# Nanobody substitutions against an archaeal NifU-like protein

The target is an archaeal NifU-like protein involved in Fe-S cluster formation, or possibly one domain of it.

Target sequence: MYGDRLMDHYRKPRNQEDPGEDAVEGENPSCGDHVEMSVETEEGRVAEVRHDEDACAVCTAAASIVSEEAAGMDVEDALDADHNWMEGELGTELSPMRRKCGMLPLKTLQKALDS

Starting nanobody, numbered sequentially along the chain: EVQLLESGGGLVQPGGSLRLSCAASGFTFDDYAMSWVRQAPGKGPEWVSGIDQILNVIYYADSVQGRFTISRDNSKNTLYLQMNSLRAEDTAVYYCARGTFQLDDDGKPRPRLFSRGQGTLVTVSS

A model of the two together, with the target as the first chain:
């Protein structure tokens, strides 16, 4: 079911470390998944993303992938990313329930970028 | 609401067996690793065993390896722990927990546990 990239990021998440006091929180009330993210930007581009989460495997992998792939993006492009982008990066389509889990990190990053 | 309900604890003699069950609801059971954690009187929690169907692997603490068997039935949203060759040091409240597993740099499991049930008491005494 899950491809090699999702499994790698689930097993060994990148940038999973204390996001600090400026972290932004996201939560999925349906299952209680919780993500914290912080973002640093430089000259209109994403420079660094940190995350930590208490969440399902898809959300954990998505947070890792988002933190890695968002680095270097124009802030405007990161804000425009949607579920098609996320599914492409994960390498799988998500059911409606898993889409909420898979989208939580990206939405949390976008919340941080808008604040 | 995430709910985990443990059952099957009781009093048993050394060398005996018990089977614990944990009924899960309120989340997609298949998407999480599931673990058993125990807490002996006056001690901190000790992770006992876990099963991660996403990785298709099962892990055991050294203290229970070869004596305990974890399993899950996704069609019933139920986690099990078969405990054989019980010893006095196995006396504890046993909790079912949902979470994920990560791997440390050595490839060993590093469980992350989010929620647990109320527990079920296992007493091993002659």
């Amino acid at each position: 079911m899950y491809g090699d990239r999702l499994m790698d990021h689930y097993r060994k998440p990148r940038n999973q470390e204390d996001p600090g006091e400026d972290a932004v929180e996201g939560e999925n009330p349906s299952c209680g998944d919780h993500v914290e993210m912080s973002v640093e930007t430089e000259e209109g581009r994403v420079a660094e993303v940190r995350h930590d989460e208490d969440a399902c495997a898809v959300c954990t992998a998505a947070a890792s992938i988002v933190s890695e792939e968002a680095a270097g993006m124009d802030v405007e492009d990161a804000l425009d990313a949607d579920h098609n982008w996320m599914e492409g990066e994960l390498g799988t389509e998500l059911s409606p329930m898993r889409r909420k889990c898979g989208m939580l990190p990206l939405k949390t990053l976008q919340k941080a970028l808008d604040s | 609401e995430v709910q985990l309900l443990e059952s099957g604890g009781g009093l048993v003699q050394p060398g005996g067996s018990l089977r614990l069950s944990c009924a899960a609801s309120g989340f997609t059971f298949d998407d999480y690793a599931m673990s058993w954690v125990r807490q002996a009187p006056g001690k901190g929690p000790e992770w006992v065993s876990g099963i991660d169907q996403i990785l298709n692997v099962i892990y055991y603490a050294d203290s229970v390896q070869g004596r305990f068997t974890i399993s899950r039935d996704n069609s019933k949203n139920t986690l099990y722990l078969q405990m054989n060759s019980l010893r006095a040091e196995d006396t504890a409240v046993y909790y079912c927990a949902r979470g994920t597993f990560q791997l440390d740099d050595d490839g060993k499991p590093r469980p992350r546990l989010f929620s647990r049930g109320q527990g079920t008491l296992v007493t091993v005494s002659s």

All structures and binding outcomes here are computed predictions, untested by experiment.

## CDR1 and CDR3 along target Asp54 to Ala57

Gly26Thr + Gly99Asn + Thr100Gly is predicted to strengthen binding over the starting design, and this mutant becomes the parent. Gly99 has no lasting contact, whereas Asn99 hydrogen-bonds to target Asp54 and the backbone of target Ala55. Gly100 gives up packing against target Tyr10, and position 26 stays peripheral. Binder Arg98 gains salt bridges to target Asp33 and Asp54, while binder Gln53 replaces binder Asp52 as a partner of Tyr10. The new polar network around Asp54 plausibly outweighs the lost packing.

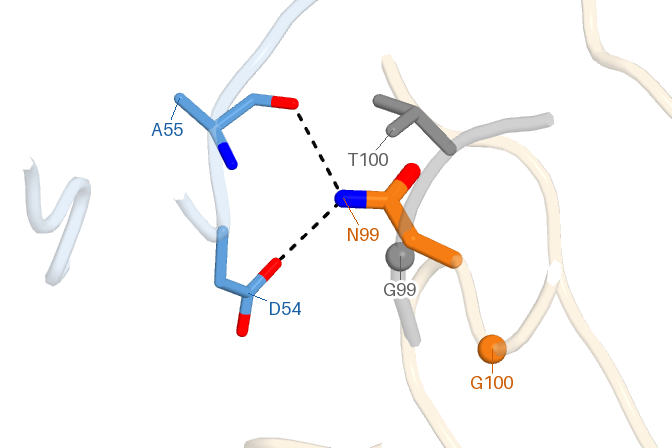
Thr100Gly and Gly99Asn near target Asp54 and Ala55, with the old binder laid onto the new pose, old side chains in gray, new ones in orange and target residues in blue. Throughout, dashed lines are the polar contacts of just the one model drawn; the text goes by what most predictions agree on, which may be fewer bonds.

With Asp31Gly + Ser115His, predicted affinity falls sharply. In the parent, Asp31 only grazes target Cys56, Ala57 and Arg98, and Ser115 hydrogen-bonds to target Asp54. The mutant cannot be placed reliably on the target. Glycine may loosen CDR1, or histidine may be too bulky for the serine's place.

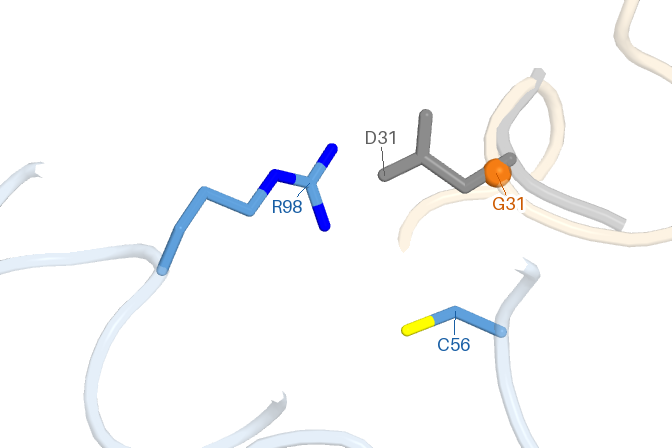
Asp31Gly beside target Cys56 and Arg98.

Predicted binding is much weaker for Tyr32Phe + Leu103Asn + Arg112Lys. The parent's Tyr32 hydrogen-bonds to target Asp33, Leu103 brushes target Arg11, and Arg112 reaches target Gln16, Asp52 and Glu53. No dependable complex emerges for the mutant. Phenylalanine lacks the hydroxyl needed for the Asp33 bond, which may account for part of the loss.

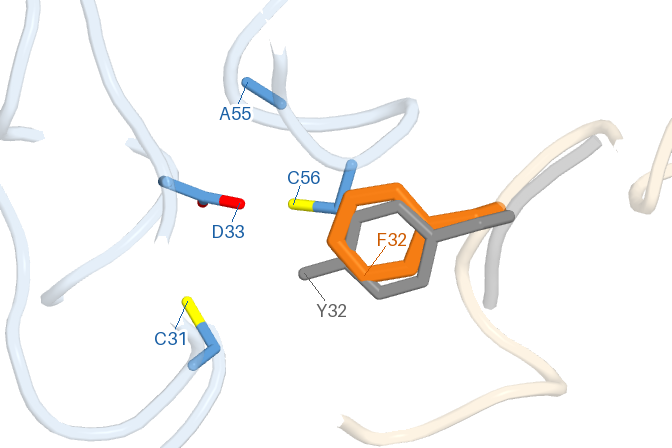
Tyr32Phe among target Cys31, Asp33, Ala55 and Cys56.

## The helix around target Tyr10

Gln53Val + Gln102Tyr leaves predicted affinity about the same, so the parent is kept. Val53 trades a hydrogen bond to target Tyr10 for packing against target Tyr10 and Ala57. Tyr102 loses the glutamine's bonds to the target backbone at Tyr10 and Arg11, along with its contact with target Pro13. New hydrogen bonds elsewhere may compensate: binder Asp31 reaches target Tyr2 and Ala57, and binder Asp52 reaches Tyr10.

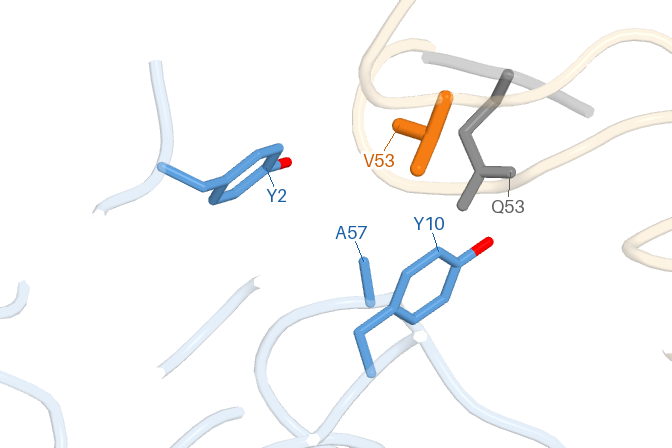
Gln53Val with target Tyr2, Tyr10 and Ala57.

## The acidic strands and the interface rim

Arg112Lys + Phe114Ile is predicted to weaken binding. Lys112 keeps the salt bridge to target Asp52 and the bond to the backbone of target Glu53, but loses the arginine's hold on target Gln16. Ile114 lies against target Asp54 alone, where phenylalanine also covers Glu53. Charge is conserved, so the reduced reach of these side chains is a likelier cause.

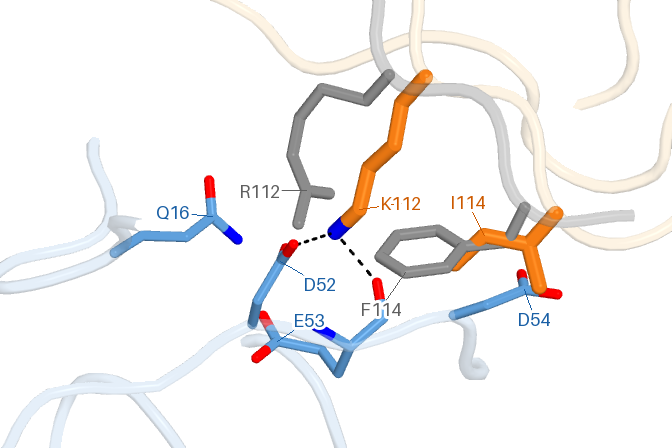
Arg112Lys and Phe114Ile facing target Gln16, Asp52, Glu53 and Asp54.

For Phe27Tyr + Asp105Tyr, predicted affinity falls. Tyr27 rests against target Met97 instead of skimming target Cys31, and Tyr105 loses the aspartate's faint contact with target Lys12. These contacts do not clearly explain the result, although removing a negative charge near Lys12 could contribute.

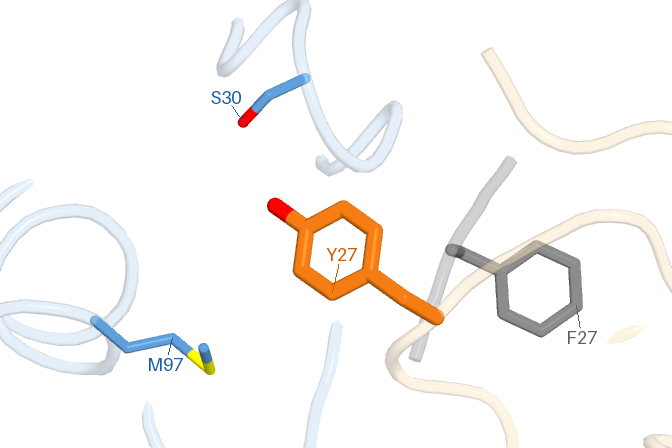
Phe27Tyr near target Ser30 and Met97, with the old binder laid onto the new pose.

With Asp105Glu + Leu113Arg, predicted affinity rises, and both substitutions are carried forward. Leu113 makes no consistent contact, but Arg113 forms salt bridges with target Glu36 and Asp52 and lies along target Asp52 and Glu53. The longer Glu105 packs against target Lys12. Binder Arg112 also gains a salt bridge to Glu53, and binder Glu1 a backbone hydrogen bond to target Pro29. Each substitution brings a long charged side chain up to an opposite charge, a likely source of the gain.

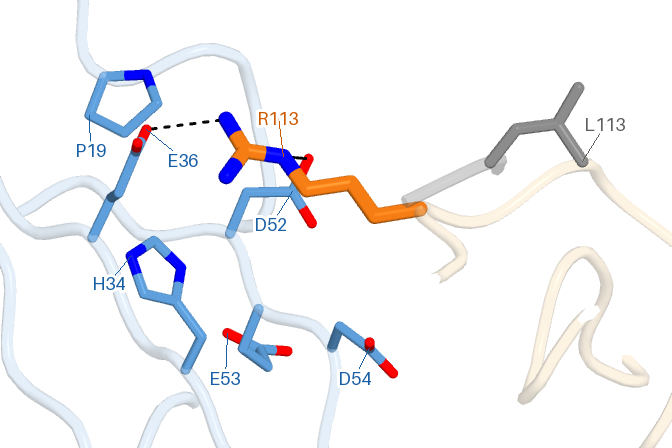
Leu113Arg with target Pro19, His34, Glu36, Asp52, Glu53 and Asp54.

## CDR3 near target Arg11 and Lys12

Asn99Trp + Leu103Asp + Glu105Tyr makes predicted binding far weaker. The mutant has no trustworthy pose, so only the parent offers clues. There, Asn99 bonds to target Asp54 and Ala55, Glu105 lies against target Lys12, and Leu103 just reaches target Arg11. Large aromatic rings are probably poor replacements at the polar positions 99 and 105.

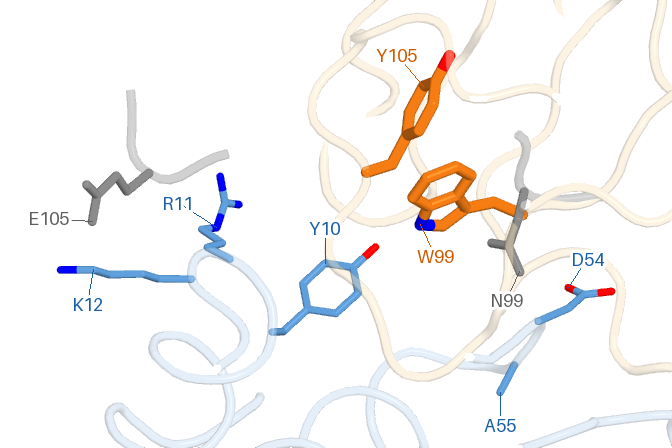
Glu105Tyr and Asn99Trp laid onto the parent's pose, with target Tyr10, Arg11, Lys12, Asp54 and Ala55.

Gln53Phe + Leu103His + Phe114Tyr gives stronger predicted binding and becomes the parent. His103 packs against target Arg11, which leucine only grazes. Phe53 loses the glutamine's hydrogen bond to target Tyr10 and finds no stable partner, but binder Asp52 now bonds to and packs against that tyrosine. Binder Asp31 regains a backbone bond to target Ala57, while position 114 stays marginal. The benefit could come from His103, these indirect adjustments, or both.

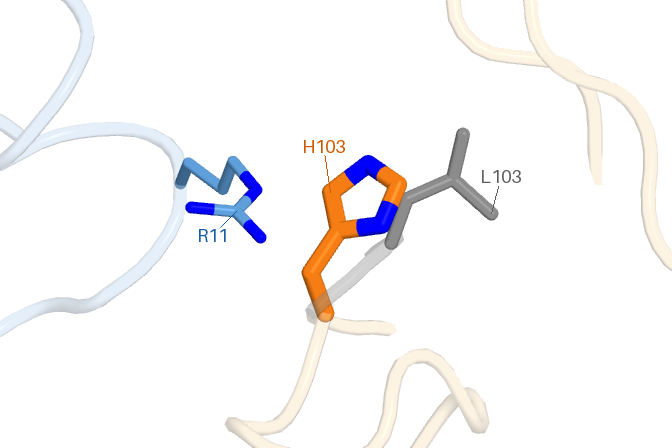
Leu103His next to target Arg11.

## CDR1 and the base of CDR3

Asp31Ser + His103Gln lowers predicted affinity. Ser31 keeps the backbone bond to target Ala57, which needs no particular side chain, but loses the salt bridge to target Arg98. Gln103 makes only a glancing contact with target Arg11. A looser hold on either arginine could explain the decline.

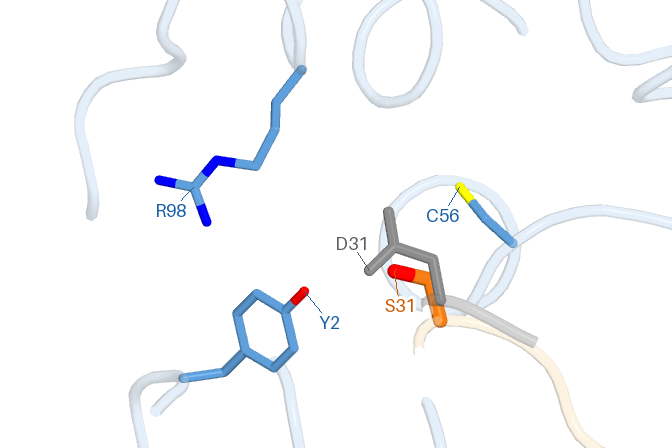
Asp31Ser near target Tyr2, Cys56 and Arg98.

Asp31Leu + Arg98Ser + Arg113Asn is predicted to weaken binding greatly. Leu31 exchanges its salt bridge for packing against target Tyr2, Cys56, Val58 and Arg98. Binder Ser98 hydrogen-bonds to target Asp54 but cannot reproduce the arginine's salt bridges to target Asp33 and Asp54, and Asn113 leaves the acidic strands altogether. The pose shifts and CDR1 picks up contacts with target Cys31 and Met97, which apparently do not make up for the lost charge pairs.

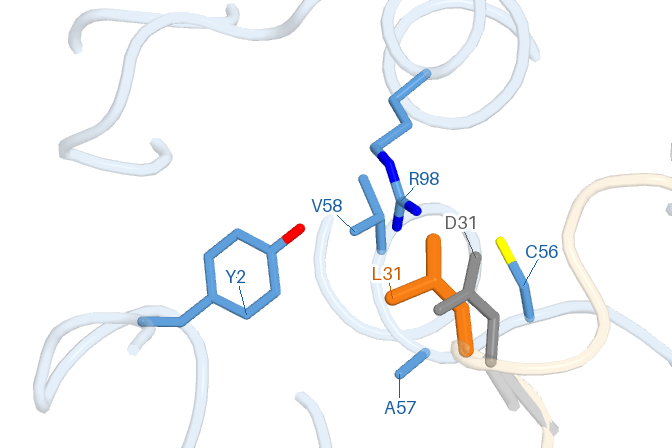
Asp31Leu among target Tyr2, Cys56, Ala57, Val58 and Arg98.

With Phe27Ser + Asn99Val, predicted affinity falls steeply. Ser27 loses the ring's packing against target Cys31. Val99 still touches target Asp54, but its nonpolar side chain cannot make the asparagine's hydrogen bonds to that residue and the backbone of target Ala55. Binder Arg113 also loses its salt bridge to target Asp52. This suggests that filling the space at 99 is not enough, though the missing ring at 27 may matter too.

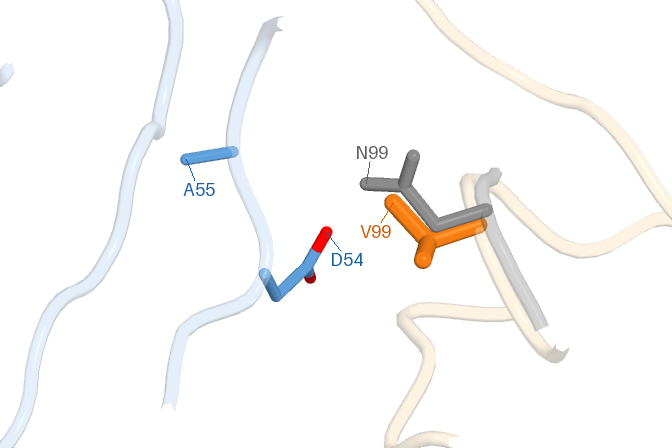
Asn99Val beside target Asp54 and Ala55.

## The target Asp33 patch and the helix facing CDR2

For Leu55Ile + Arg98Leu + Arg110Gly, predicted binding is far weaker. In the parent, Leu55 rests against target Tyr10 and Arg11, and Arg110 bonds to target Gln16. Binder Arg98 pairs with target Asp33 and Asp54 and bonds to the target backbone at Cys31, Gly32 and Asp54. The mutant's placement is too uncertain to read, but leucine could supply none of that polar network, making position 98 a reasonable suspect.

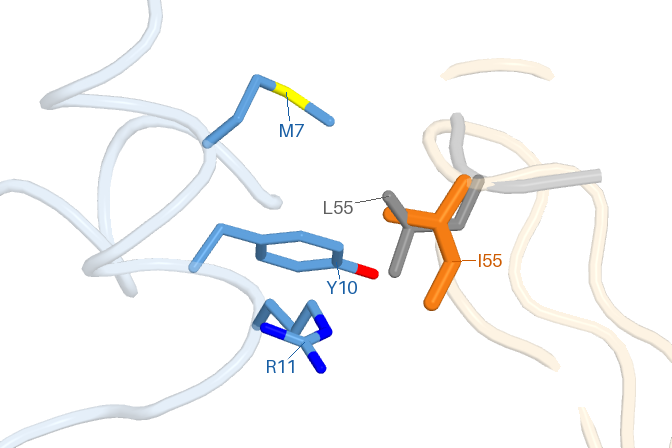
Leu55Ile laid onto the parent's pose, with target Met7, Tyr10 and Arg11.

Tyr32Arg + Ile54Val + Ser115Gln brings a large fall in predicted affinity. Arg32 forms a salt bridge with target Asp33 and still touches target Cys56, but loses the ring's packing against target Asp33 and Ala55. Val54 keeps the isoleucine's partners. Gln115 still bonds to target Asp54, though no longer through its own backbone, and binder Asn99 loses its bond to Ala55. The added charge pair seems not to offset a poorer fit in this region.

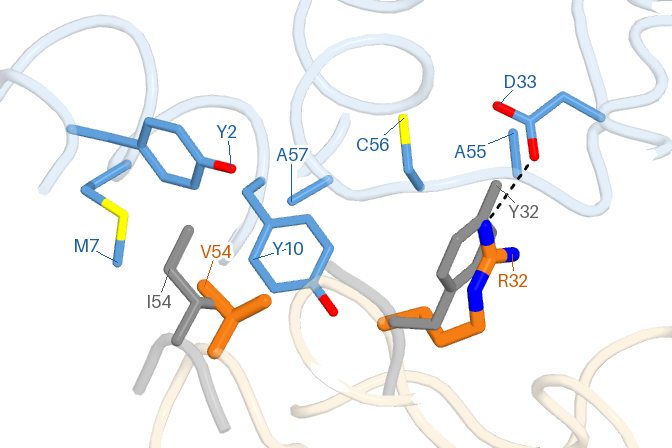
Tyr32Arg and Ile54Val with target Tyr2, Met7, Tyr10, Asp33, Ala55, Cys56 and Ala57.

Tyr32Leu + Asp52Glu + Arg110Ser is predicted to weaken binding severely. The substitutions alter the side chains that hydrogen-bond to target Asp33, Tyr10 and Gln16, respectively. Leucine has no hydroxyl, glutamate is longer than aspartate, and serine is much shorter than arginine. Any of these could matter, and there is no credible model of the complex to distinguish them.

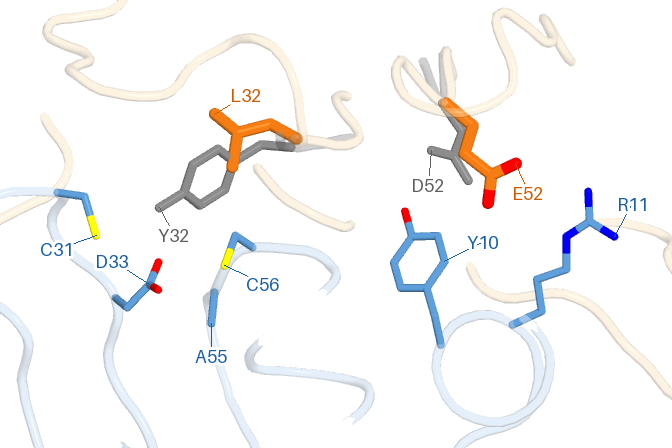
Tyr32Leu and Asp52Glu with target Tyr10, Arg11, Cys31, Asp33, Ala55 and Cys56.

With Tyr32Phe + His103Tyr + Glu105Asp, predicted binding is much weaker. Phe32 still lies against target Ala55 and Cys56 but loses both the hydrogen bond and the packing with target Asp33. Tyr103 scarcely meets target Arg11, and the shorter Asp105 loses the salt bridge to target Lys12. Each substitution looks conservative, yet each gives up a specific interaction, and the losses may add up.

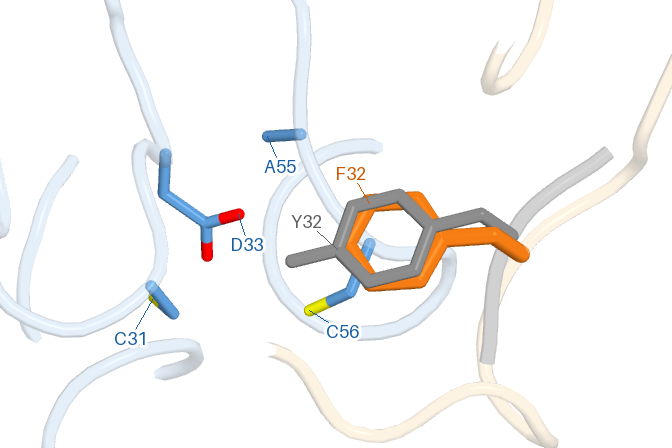
Tyr32Phe beside target Cys31, Asp33, Ala55 and Cys56.

Asp52Leu + Ile54Leu + Arg98Lys reduces predicted affinity. Binder Lys98 keeps only the bond to the backbone of target Cys31, losing the salt bridges despite its charge. Arginine's broad guanidinium group is probably better at engaging several partners at once. Leu52 touches target Tyr10 without hydrogen-bonding, and Leu54 retains only target Met7. The pose shifts, bringing binder Phe53 against target Tyr2, Met7 and Tyr10, while binder Leu55 and Gln102 lose contact with Tyr10.

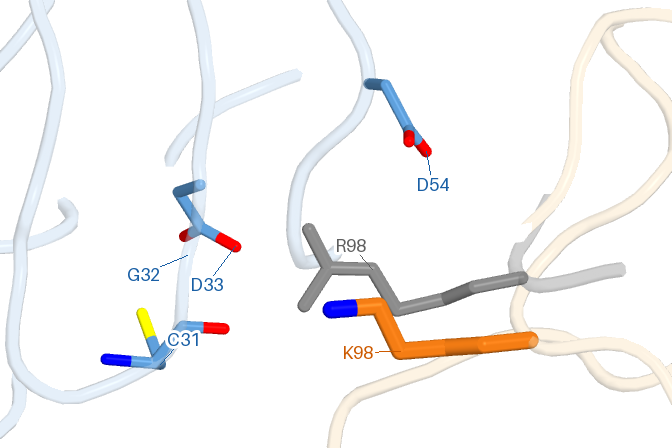
Arg98Lys facing target Cys31, Gly32, Asp33 and Asp54.

## The whole interface

The best design carries Gly26Thr + Gln53Phe + Gly99Asn + Thr100Gly + Leu103His + Asp105Glu + Leu113Arg + Phe114Tyr. Its predicted binding is much stronger than that of the starting nanobody, and its interface is modelled with moderate confidence.

Final sequence: EVQLLESGGGLVQPGGSLRLSCAASTFTFDDYAMSWVRQAPGKGPEWVSGIDFILNVIYYADSVQGRFTISRDNSKNTLYLQMNSLRAEDTAVYYCARNGFQHDEDGKPRPRRYSRGQGTLVTVSS

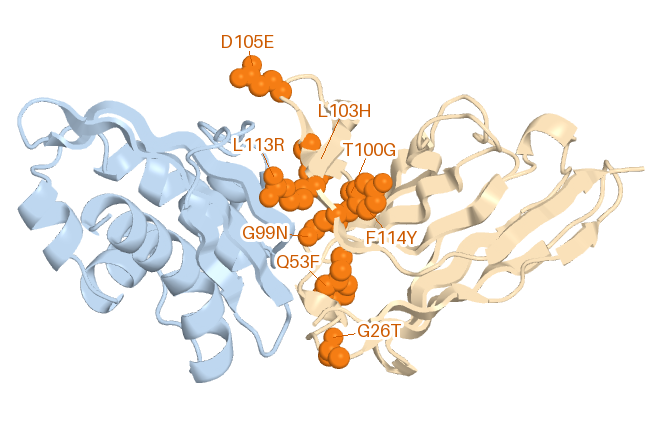
The final complex, with the target in pale blue, the binder in pale orange and side chains that differ from the start as orange spheres.

Every mutant combines substitutions, so preferences at single positions are inferences. On the target's acidic surface, the predictions favor binder arginines: Arg98 against target Asp33 and Asp54, Arg113 against target Glu36 and Asp52, and Arg112 by target Glu53. They also favor compact hydrogen-bonding side chains, Asn99 and Ser115, beside target Asp54. Binder Tyr32 supplies both a hydroxyl for target Asp33 and a ring for target Ala55 and Cys56.

Around this core, the favored binder sets Asp31 against target Arg98, Glu105 against target Lys12, His103 against target Arg11 and Phe27 against target Cys31. Its hydrophobic Ile54 and Leu55 cover the target helix, where binder Asp52 bonds to Tyr10. Position 53 appears more tolerant.

The predictions argue against replacing Tyr32, shortening or neutralizing the charged contacts, and putting a hydrophobic residue at 99. Even lysine for arginine appears only in mutants with weaker predicted binding, and extra nonpolar packing does not rescue those that lose the central salt bridges.